Student: How does a nanobody grip a site where oily side chains lie among polar groups and exposed backbone, all of which have to shed water to meet a partner? The target is a serine/threonine-protein kinase from Klebsiella pneumoniae, possibly just one domain of it.

Target sequence: METYLTGNFLNQYEDINTLNEYDRENGKPCLLEAAQNAKRVLIKFWPKDESKNNDIIEDLWRYEIRQLHRLKGLPGLGDYISSIVDSGKDERGFYLVLDADFRVPLSYIFKEKKTLSLNKEWIRNSRRIENRIKLWHNFIRIIKAIELLHSQGLLHRHLDKDSILTDPRSLDFDFQLTGFEWSLRVHAVSDKHNEYTSRDLKINKQYSFYLIGLI

Starting nanobody: QVQLVESGGGVVQAGGSLRLSCAASGSISSILSMAWYRQAPGNVRRLVAAINVADGSTNYEDSVRGRFTISRDNAENTVSLQMNSLKPEDTAIYYCNVKWNSKMLGVRVTSWGQGTQVTVSS

Computed backbone of the complex, before any changes:
């Protein structure tokens, strides 16, 4: 087996930059920025653990792929949700590739204190009214994404600084939702009002909790 | 993995000098090159100077050649940028950059420092 510093799946990509390291304890994949044929991509990577059963990680990876493909075909989706462009696995682990159009997670932006917001400096300074307005315009995009998910019976369930993407160099309101490995497909109950109402109440609690956690 | 810690930025008068330092830790034996980039307001991040770890060869942006010197301390895996004869157009955020071989990923990857501000007043 030739081993020229390659994880076979990644050989098709160039200019690979690490954005977030793998965080097994919090279920966060390794996150990479890369290029392919002049197109910028975001790569999520879950490394295999030789000392453990990798079935859970593989199930999460397969689940997110299925949700992203299902969502990609929906009319009206726009760019509110990250678009899957490739996926794969090799002996090193499991890969998911997103067309994020130069976007990176908020968690990465907050970690880069001095480079934050070349054109989005307002993200770190929400005391000014004009900056809060820009922040809410961007969060309206996340709310629209969540509404689209809920219309398809899908709860995100893991909304945090890692699940929101933005291009720090762009002046556009461009927040984009990602991170569907923990999402839940909620089966529609019958027309019985109280069963459906119980699910709606659960969804509302989850939504409110995640929004508060972001701020 | 490779972690980068930058230091040495600040405010200086034109004609003055500053020395930037970047310490690399973690998977230091896998480092292939170390570099400094800079980004002025409203501009893209551009290479300033780079040093190859294997043979020590250096590369400089034309506008800093002769004024800036990149060097590496092998014992500490620290890259430094000595900046002399500073001009107001050198004002920027300076970033440490490292290319390294990731065993986990099996490919060459890049890591960036957090950046350090250099301001040259006239």

Tutor: Every structure and binding effect here is a model's prediction, with no assay behind it. Numbering runs sequentially along each chain and follows no antibody scheme.

The starting nanobody works mostly through CDR3. Its M104, L105, V107 and V109 cover a patch formed by the target's L10, I16, T18, L32, F45 and P47, while its T110 pairs backbone to backbone with target I16 and T18. Each variant is made from the current lead and compared with it.

Student: Where does M104->K + R108->E stand relative to the start?

Tutor: Far behind, as predicted. Binder M104 rests on target F45 and P47, whereas R108 only grazes target I16. The variant has no reliable placement. A charge on that nonpolar surface is a plausible cause, but the two swaps cannot be separated.

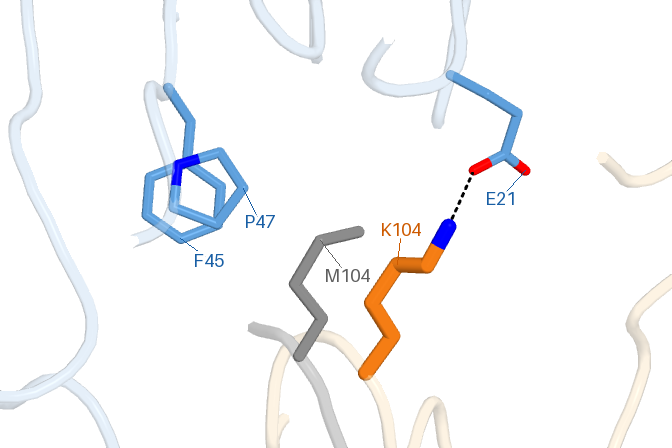
M104->K near target E21, F45 and P47, with the old side chain gray, the new one orange and target residues blue. Here and below, any dashes link polar atoms that lie close in one sampled model; the text counts only contacts that most of the models share.

Student: What does V107->W do to binding?

Tutor: Predicted binding becomes weaker. The valine nestles against target L10 and I16, and with tryptophan the model settles on no convincing complex. Both are hydrophobic, so the large ring system probably lacks room.

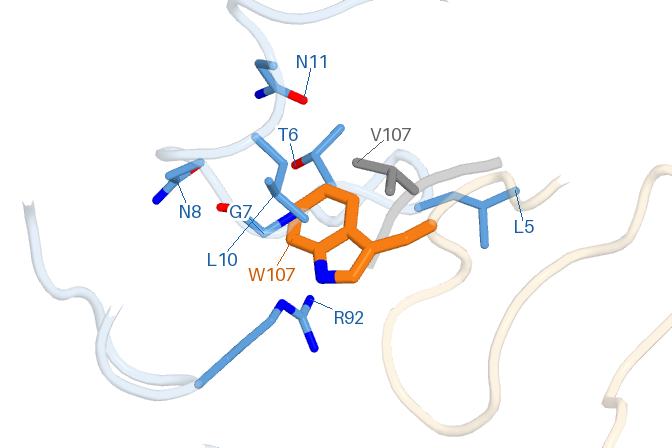
V107->W laid onto the earlier design's pose, near target N8, L10, N11 and R92.

Student: With V109->R, would binding suffer?

Tutor: Yes, it is expected to suffer badly. Binder V109 lies against target I16 and T18, and the arginine variant cannot be placed with confidence. A long, charged side chain seems a poor substitute for that compact, nonpolar contact.

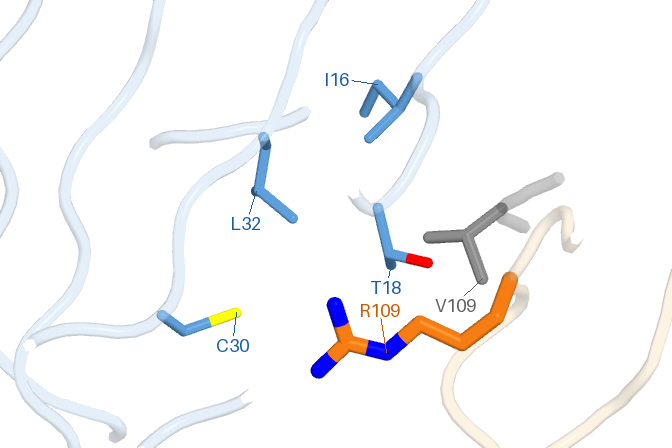
V109->R laid onto the earlier design's pose, with target I16, T18, C30 and L32.

Student: How does M104->I compare with the current lead?

Tutor: It falls behind in the predictions. Methionine's contact with target F45 and P47 gives way to an uncertain pose. Isoleucine is oily too, but it is shorter and branches next to the backbone, so reach or flexibility may matter.

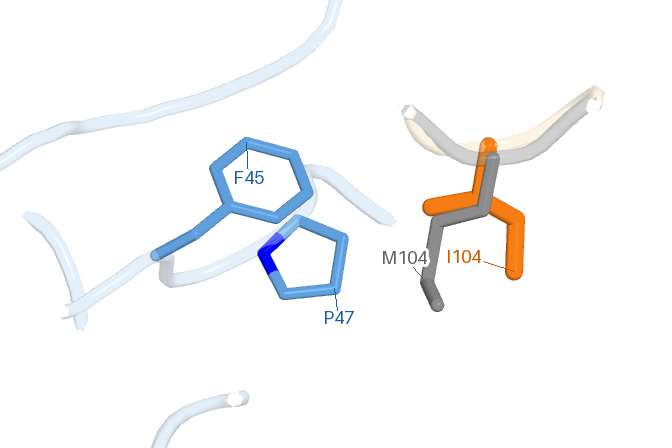
M104->I beside target F45 and P47.

Student: What follows from S33->V + N101->Q?

Tutor: Modelled binding becomes stronger, and this is now the current lead. Neither position 33 in CDR1 nor 101 in CDR3 touches the target steadily, before or after, and binder V107 even loses its contact with target I16. The contacts don't explain the gain, and neither swap can be credited alone.

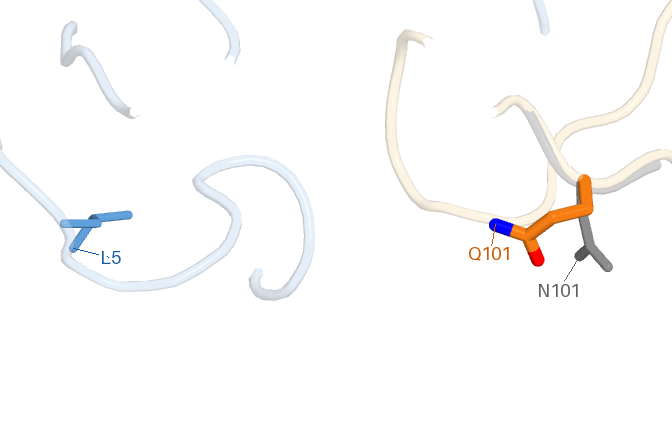
N101->Q with target L5.

Student: Would L105->F hurt binding?

Tutor: Yes, the model expects it to. In the current lead, binder L105 sits among target L10, L32 and F45, and its backbone hydrogen-bonds to target N8. Phenylalanine keeps all that and reaches target C30, but the pose shifts and binder M104 loses its own contact with C30. The ring may fit only at its neighbor's expense.

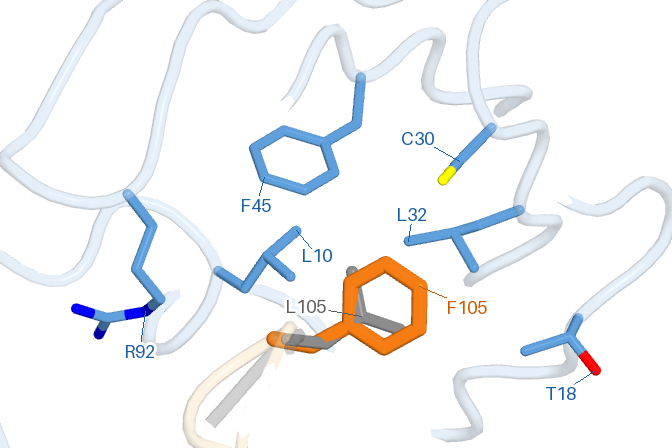
L105->F among target L10, C30, L32 and F45.

Student: Where does R108->Q stand?

Tutor: Ahead in predicted binding, so it is carried forward. Glutamine, like arginine, only brushes target I16, so the contacts offer no explanation. Removing a positive charge from the loop might help, but that is conjecture.

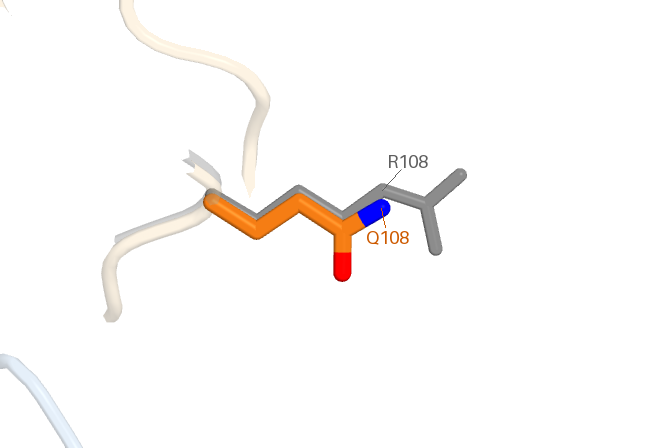
R108->Q, with no target residue close enough to be drawn.

Student: What is the consequence of M104->E?

Tutor: Computed binding weakens. Methionine spans target C30, F45 and P47, while glutamate keeps only F45. A carboxylate is costly to pull out of water, and this nonpolar surface probably offers little in return.

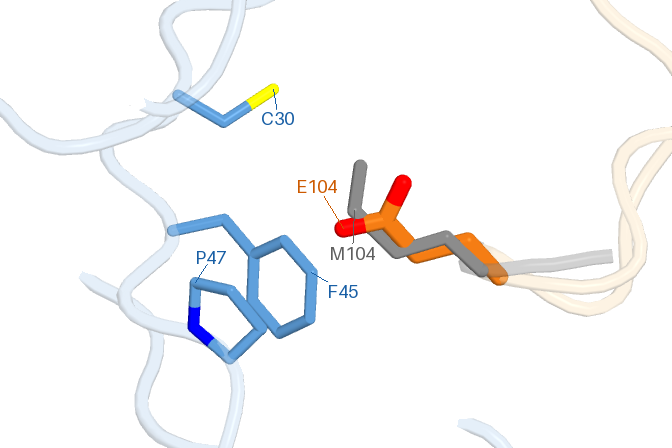
M104->E with target C30, F45 and P47.

Student: If T110->L were made, would binding suffer?

Tutor: Yes, according to the prediction. Binder T110 pairs with the backbone of target I16 and T18 and also hydrogen-bonds to target N17. Leucine keeps the I16 pairing and touches target D15, but the bonds to N17 and T18 go. Binder V109 and S111 lose their hold on T18 as well, which suggests the whole stretch loosens.

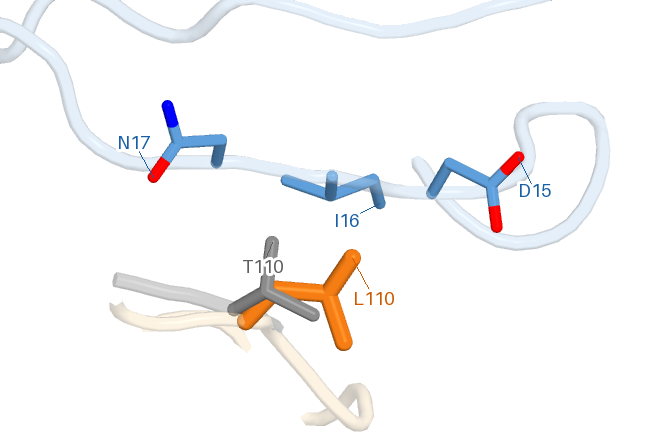
T110->L beside target D15, I16 and N17.

Student: How does L105->T rank against the current lead?

Tutor: Far behind in modelled binding. Leucine fills the space between target L10, L32 and F45, and with threonine no dependable pose emerges. Being shorter and partly polar, threonine would presumably leave that greasy hollow underfilled.

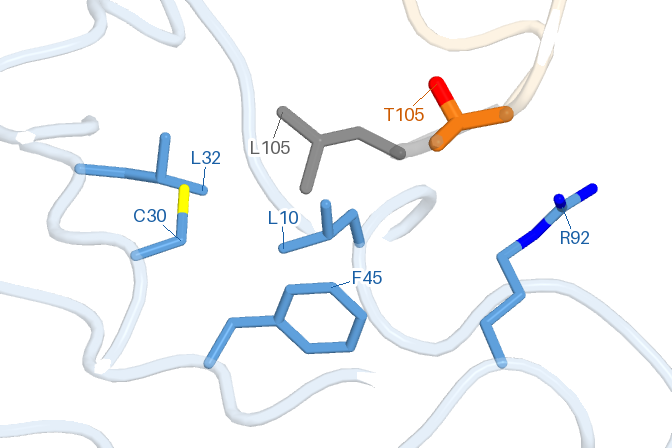
L105->T laid onto the earlier design's pose, near target L10, L32 and F45.

Student: What effect does V107->T have?

Tutor: Predicted binding becomes much weaker. Threonine still touches target L10, as valine does, but other contacts go: binder M104 with target C30, binder V109 with target T18, and binder T110 with target N17. The two side chains are nearly the same shape, so the likely trouble is a hydroxyl where a methyl belongs.

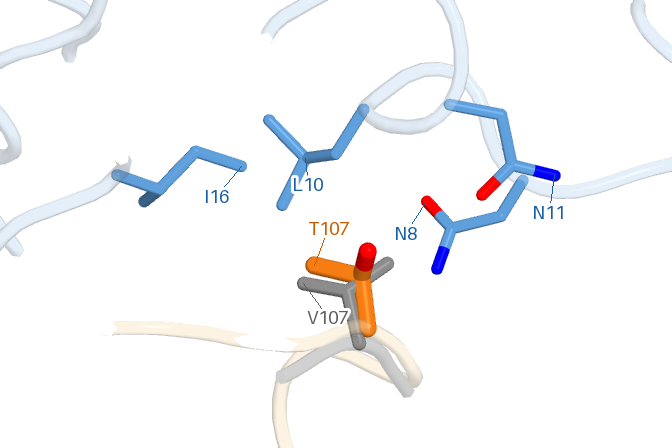
V107->T with target N8, L10, N11 and I16.

Student: Would N52->S + W100->Y cost any binding?

Tutor: No, it is predicted to hold about steady, and the current lead stays. Position 52 in CDR2 has no lasting target contact with either side chain, and either ring at binder position 100 merely skims target T18. Little at the interface changes.

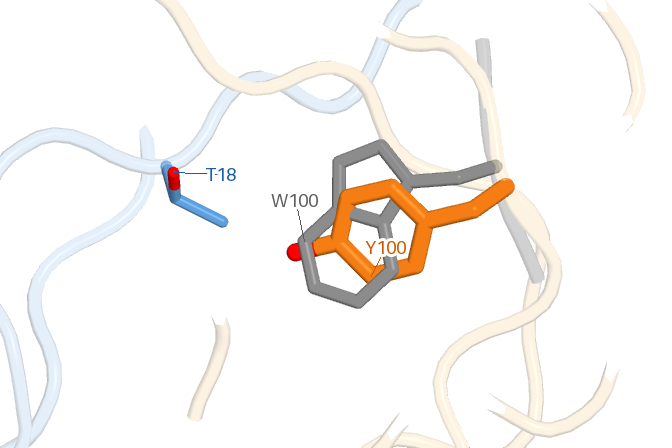
W100->Y near target T18.

Student: Where does L105->I land?

Tutor: Far behind, the model says. Leucine's seat on target L10, L32 and F45 is replaced by no trustworthy pose at all. Isoleucine has the same atoms with the branch nearer the backbone, so this spot appears to select for shape as well as oiliness.

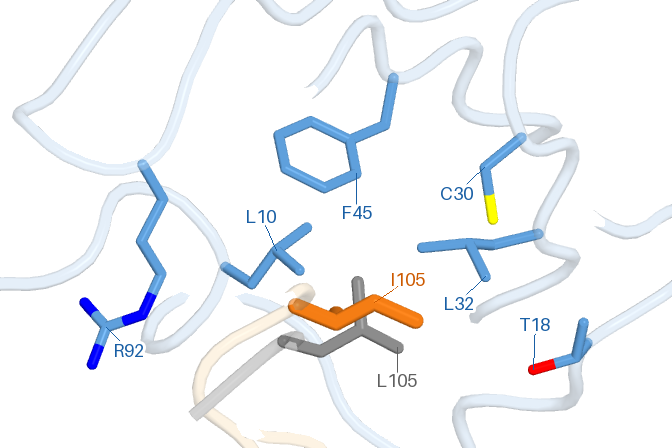
L105->I among target L10, C30, L32 and F45.

Student: What happens to binding with T110->N?

Tutor: It is predicted to strengthen, and the swap joins the current lead. Asparagine preserves the backbone pairing with target I16 and T18. It rests against target N17, where threonine makes a hydrogen bond, and adds a bond to the backbone of I16. Its amide may secure the pairing in a way that leucine, though similar in size, cannot.

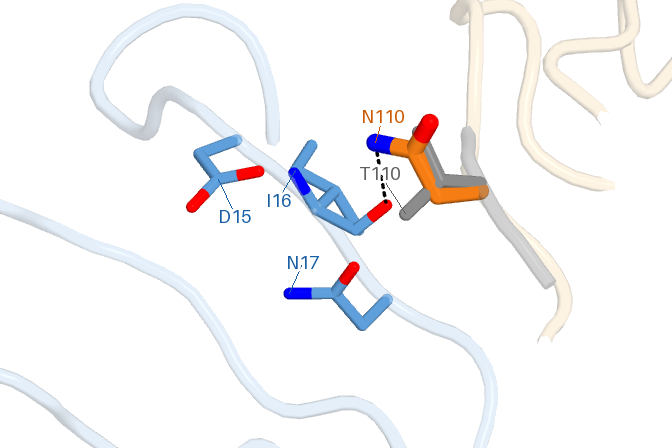
T110->N beside target D15, I16 and N17.

Student: Would binding suffer with G106->F?

Tutor: Yes, severely, in the prediction. Binder G106 scarcely meets target N8 and R92, yet phenylalanine there leaves the complex without a credible pose. Glycine may allow a turn between binder L105 and V107, or there may simply be no space for a ring.

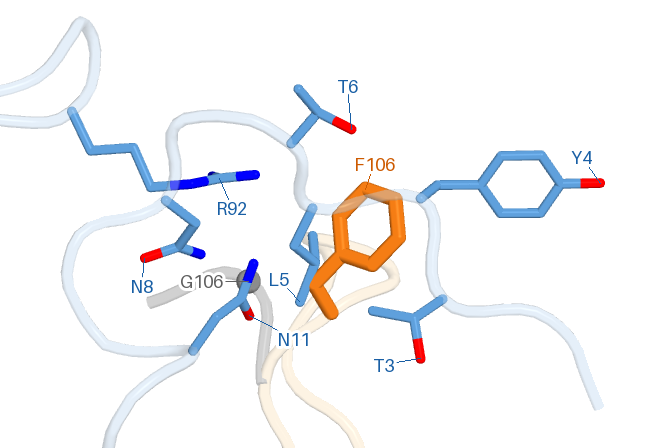
G106->F laid onto the earlier design's pose, near target L5, N8, N11 and R92.

Student: Where does I28->T + M104->L stand?

Tutor: About level in computed binding, so neither swap is kept. Position 28 in CDR1 makes no steady target contact either way. Leucine at 104 holds target F45 and P47 but gives up C30, while binder Q114 gains a contact with target K114. Leucine looks acceptable here, though it is seen only alongside the other swap.

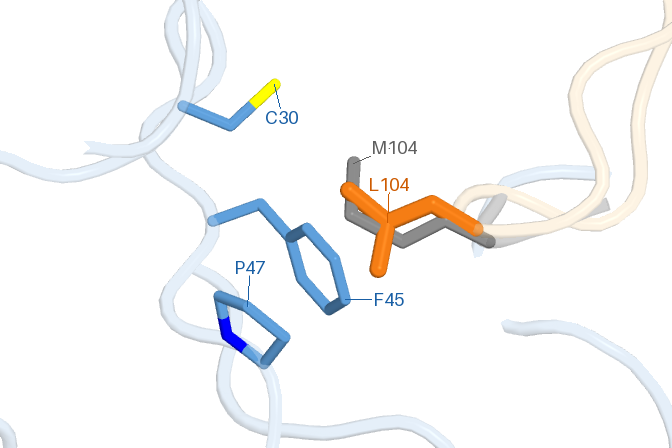
M104->L with target C30, F45 and P47.

Student: What does W100->Y do by itself?

Tutor: Predicted binding is essentially unchanged, and the tryptophan stays. Both rings make only glancing contact with target T18, which fits a position at the margin of the interface.

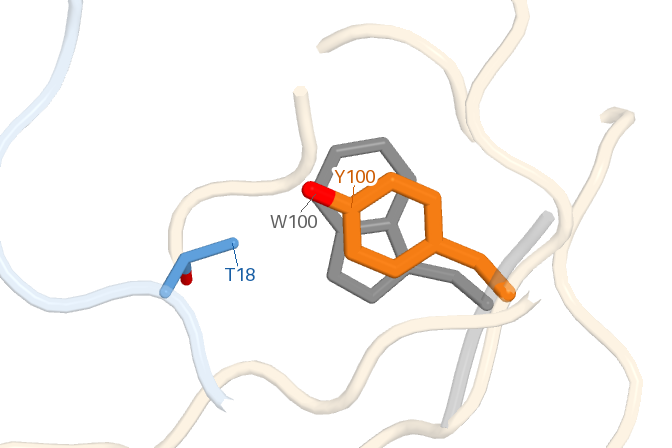
W100->Y beside target T18.

Student: Which design comes out best overall?

Tutor: The one carrying S33->V + N101->Q + R108->Q + T110->N, which is predicted to bind far better than the start, with a confidently modelled interface.

Its sequence is: QVQLVESGGGVVQAGGSLRLSCAASGSISSILVMAWYRQAPGNVRRLVAAINVADGSTNYEDSVRGRFTISRDNAENTVSLQMNSLKPEDTAIYYCNVKWQSKMLGVQVNSWGQGTQVTVSS

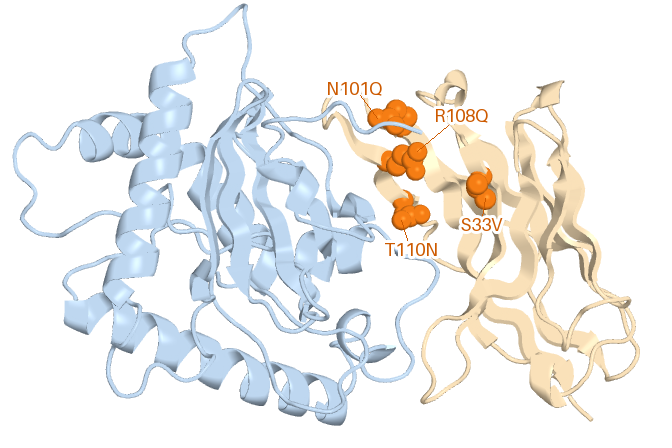
The whole final complex, with the target pale blue, the binder pale orange and the side chains that differ from the start as orange spheres.

Student: So what does this target want from a binder?

Tutor: The predictions favor a CDR3 that lays closely fitted nonpolar side chains on the oily patch, then pairs its backbone with the target's. Binder position 104 suits methionine, or perhaps leucine, over target F45 and P47. Position 105 wants leucine against target L10, L32 and F45. Valines at 107 and 109 cover target L10, I16 and T18, with glycine kept at 106. At 110, a small hydrogen-bonding side chain, preferably asparagine, accompanies the pairing with target I16 and T18.

In the best design, binder S111 and W112 continue the hydrogen bonding to target T18 and N17, and framework Q114 and G115 meet the target stretch from K111 to T115. The predictions also favor glutamine at binder position 108, and V33 together with Q101, for reasons the contacts leave open.

They disfavor charge at 104, arginine at 109, threonine at 105 or 107, isoleucine at 104 or 105, large rings from 105 through 107, and leucine at 110. On this patch, a hydrophobic side chain is expected to serve only when its size and branching fit too.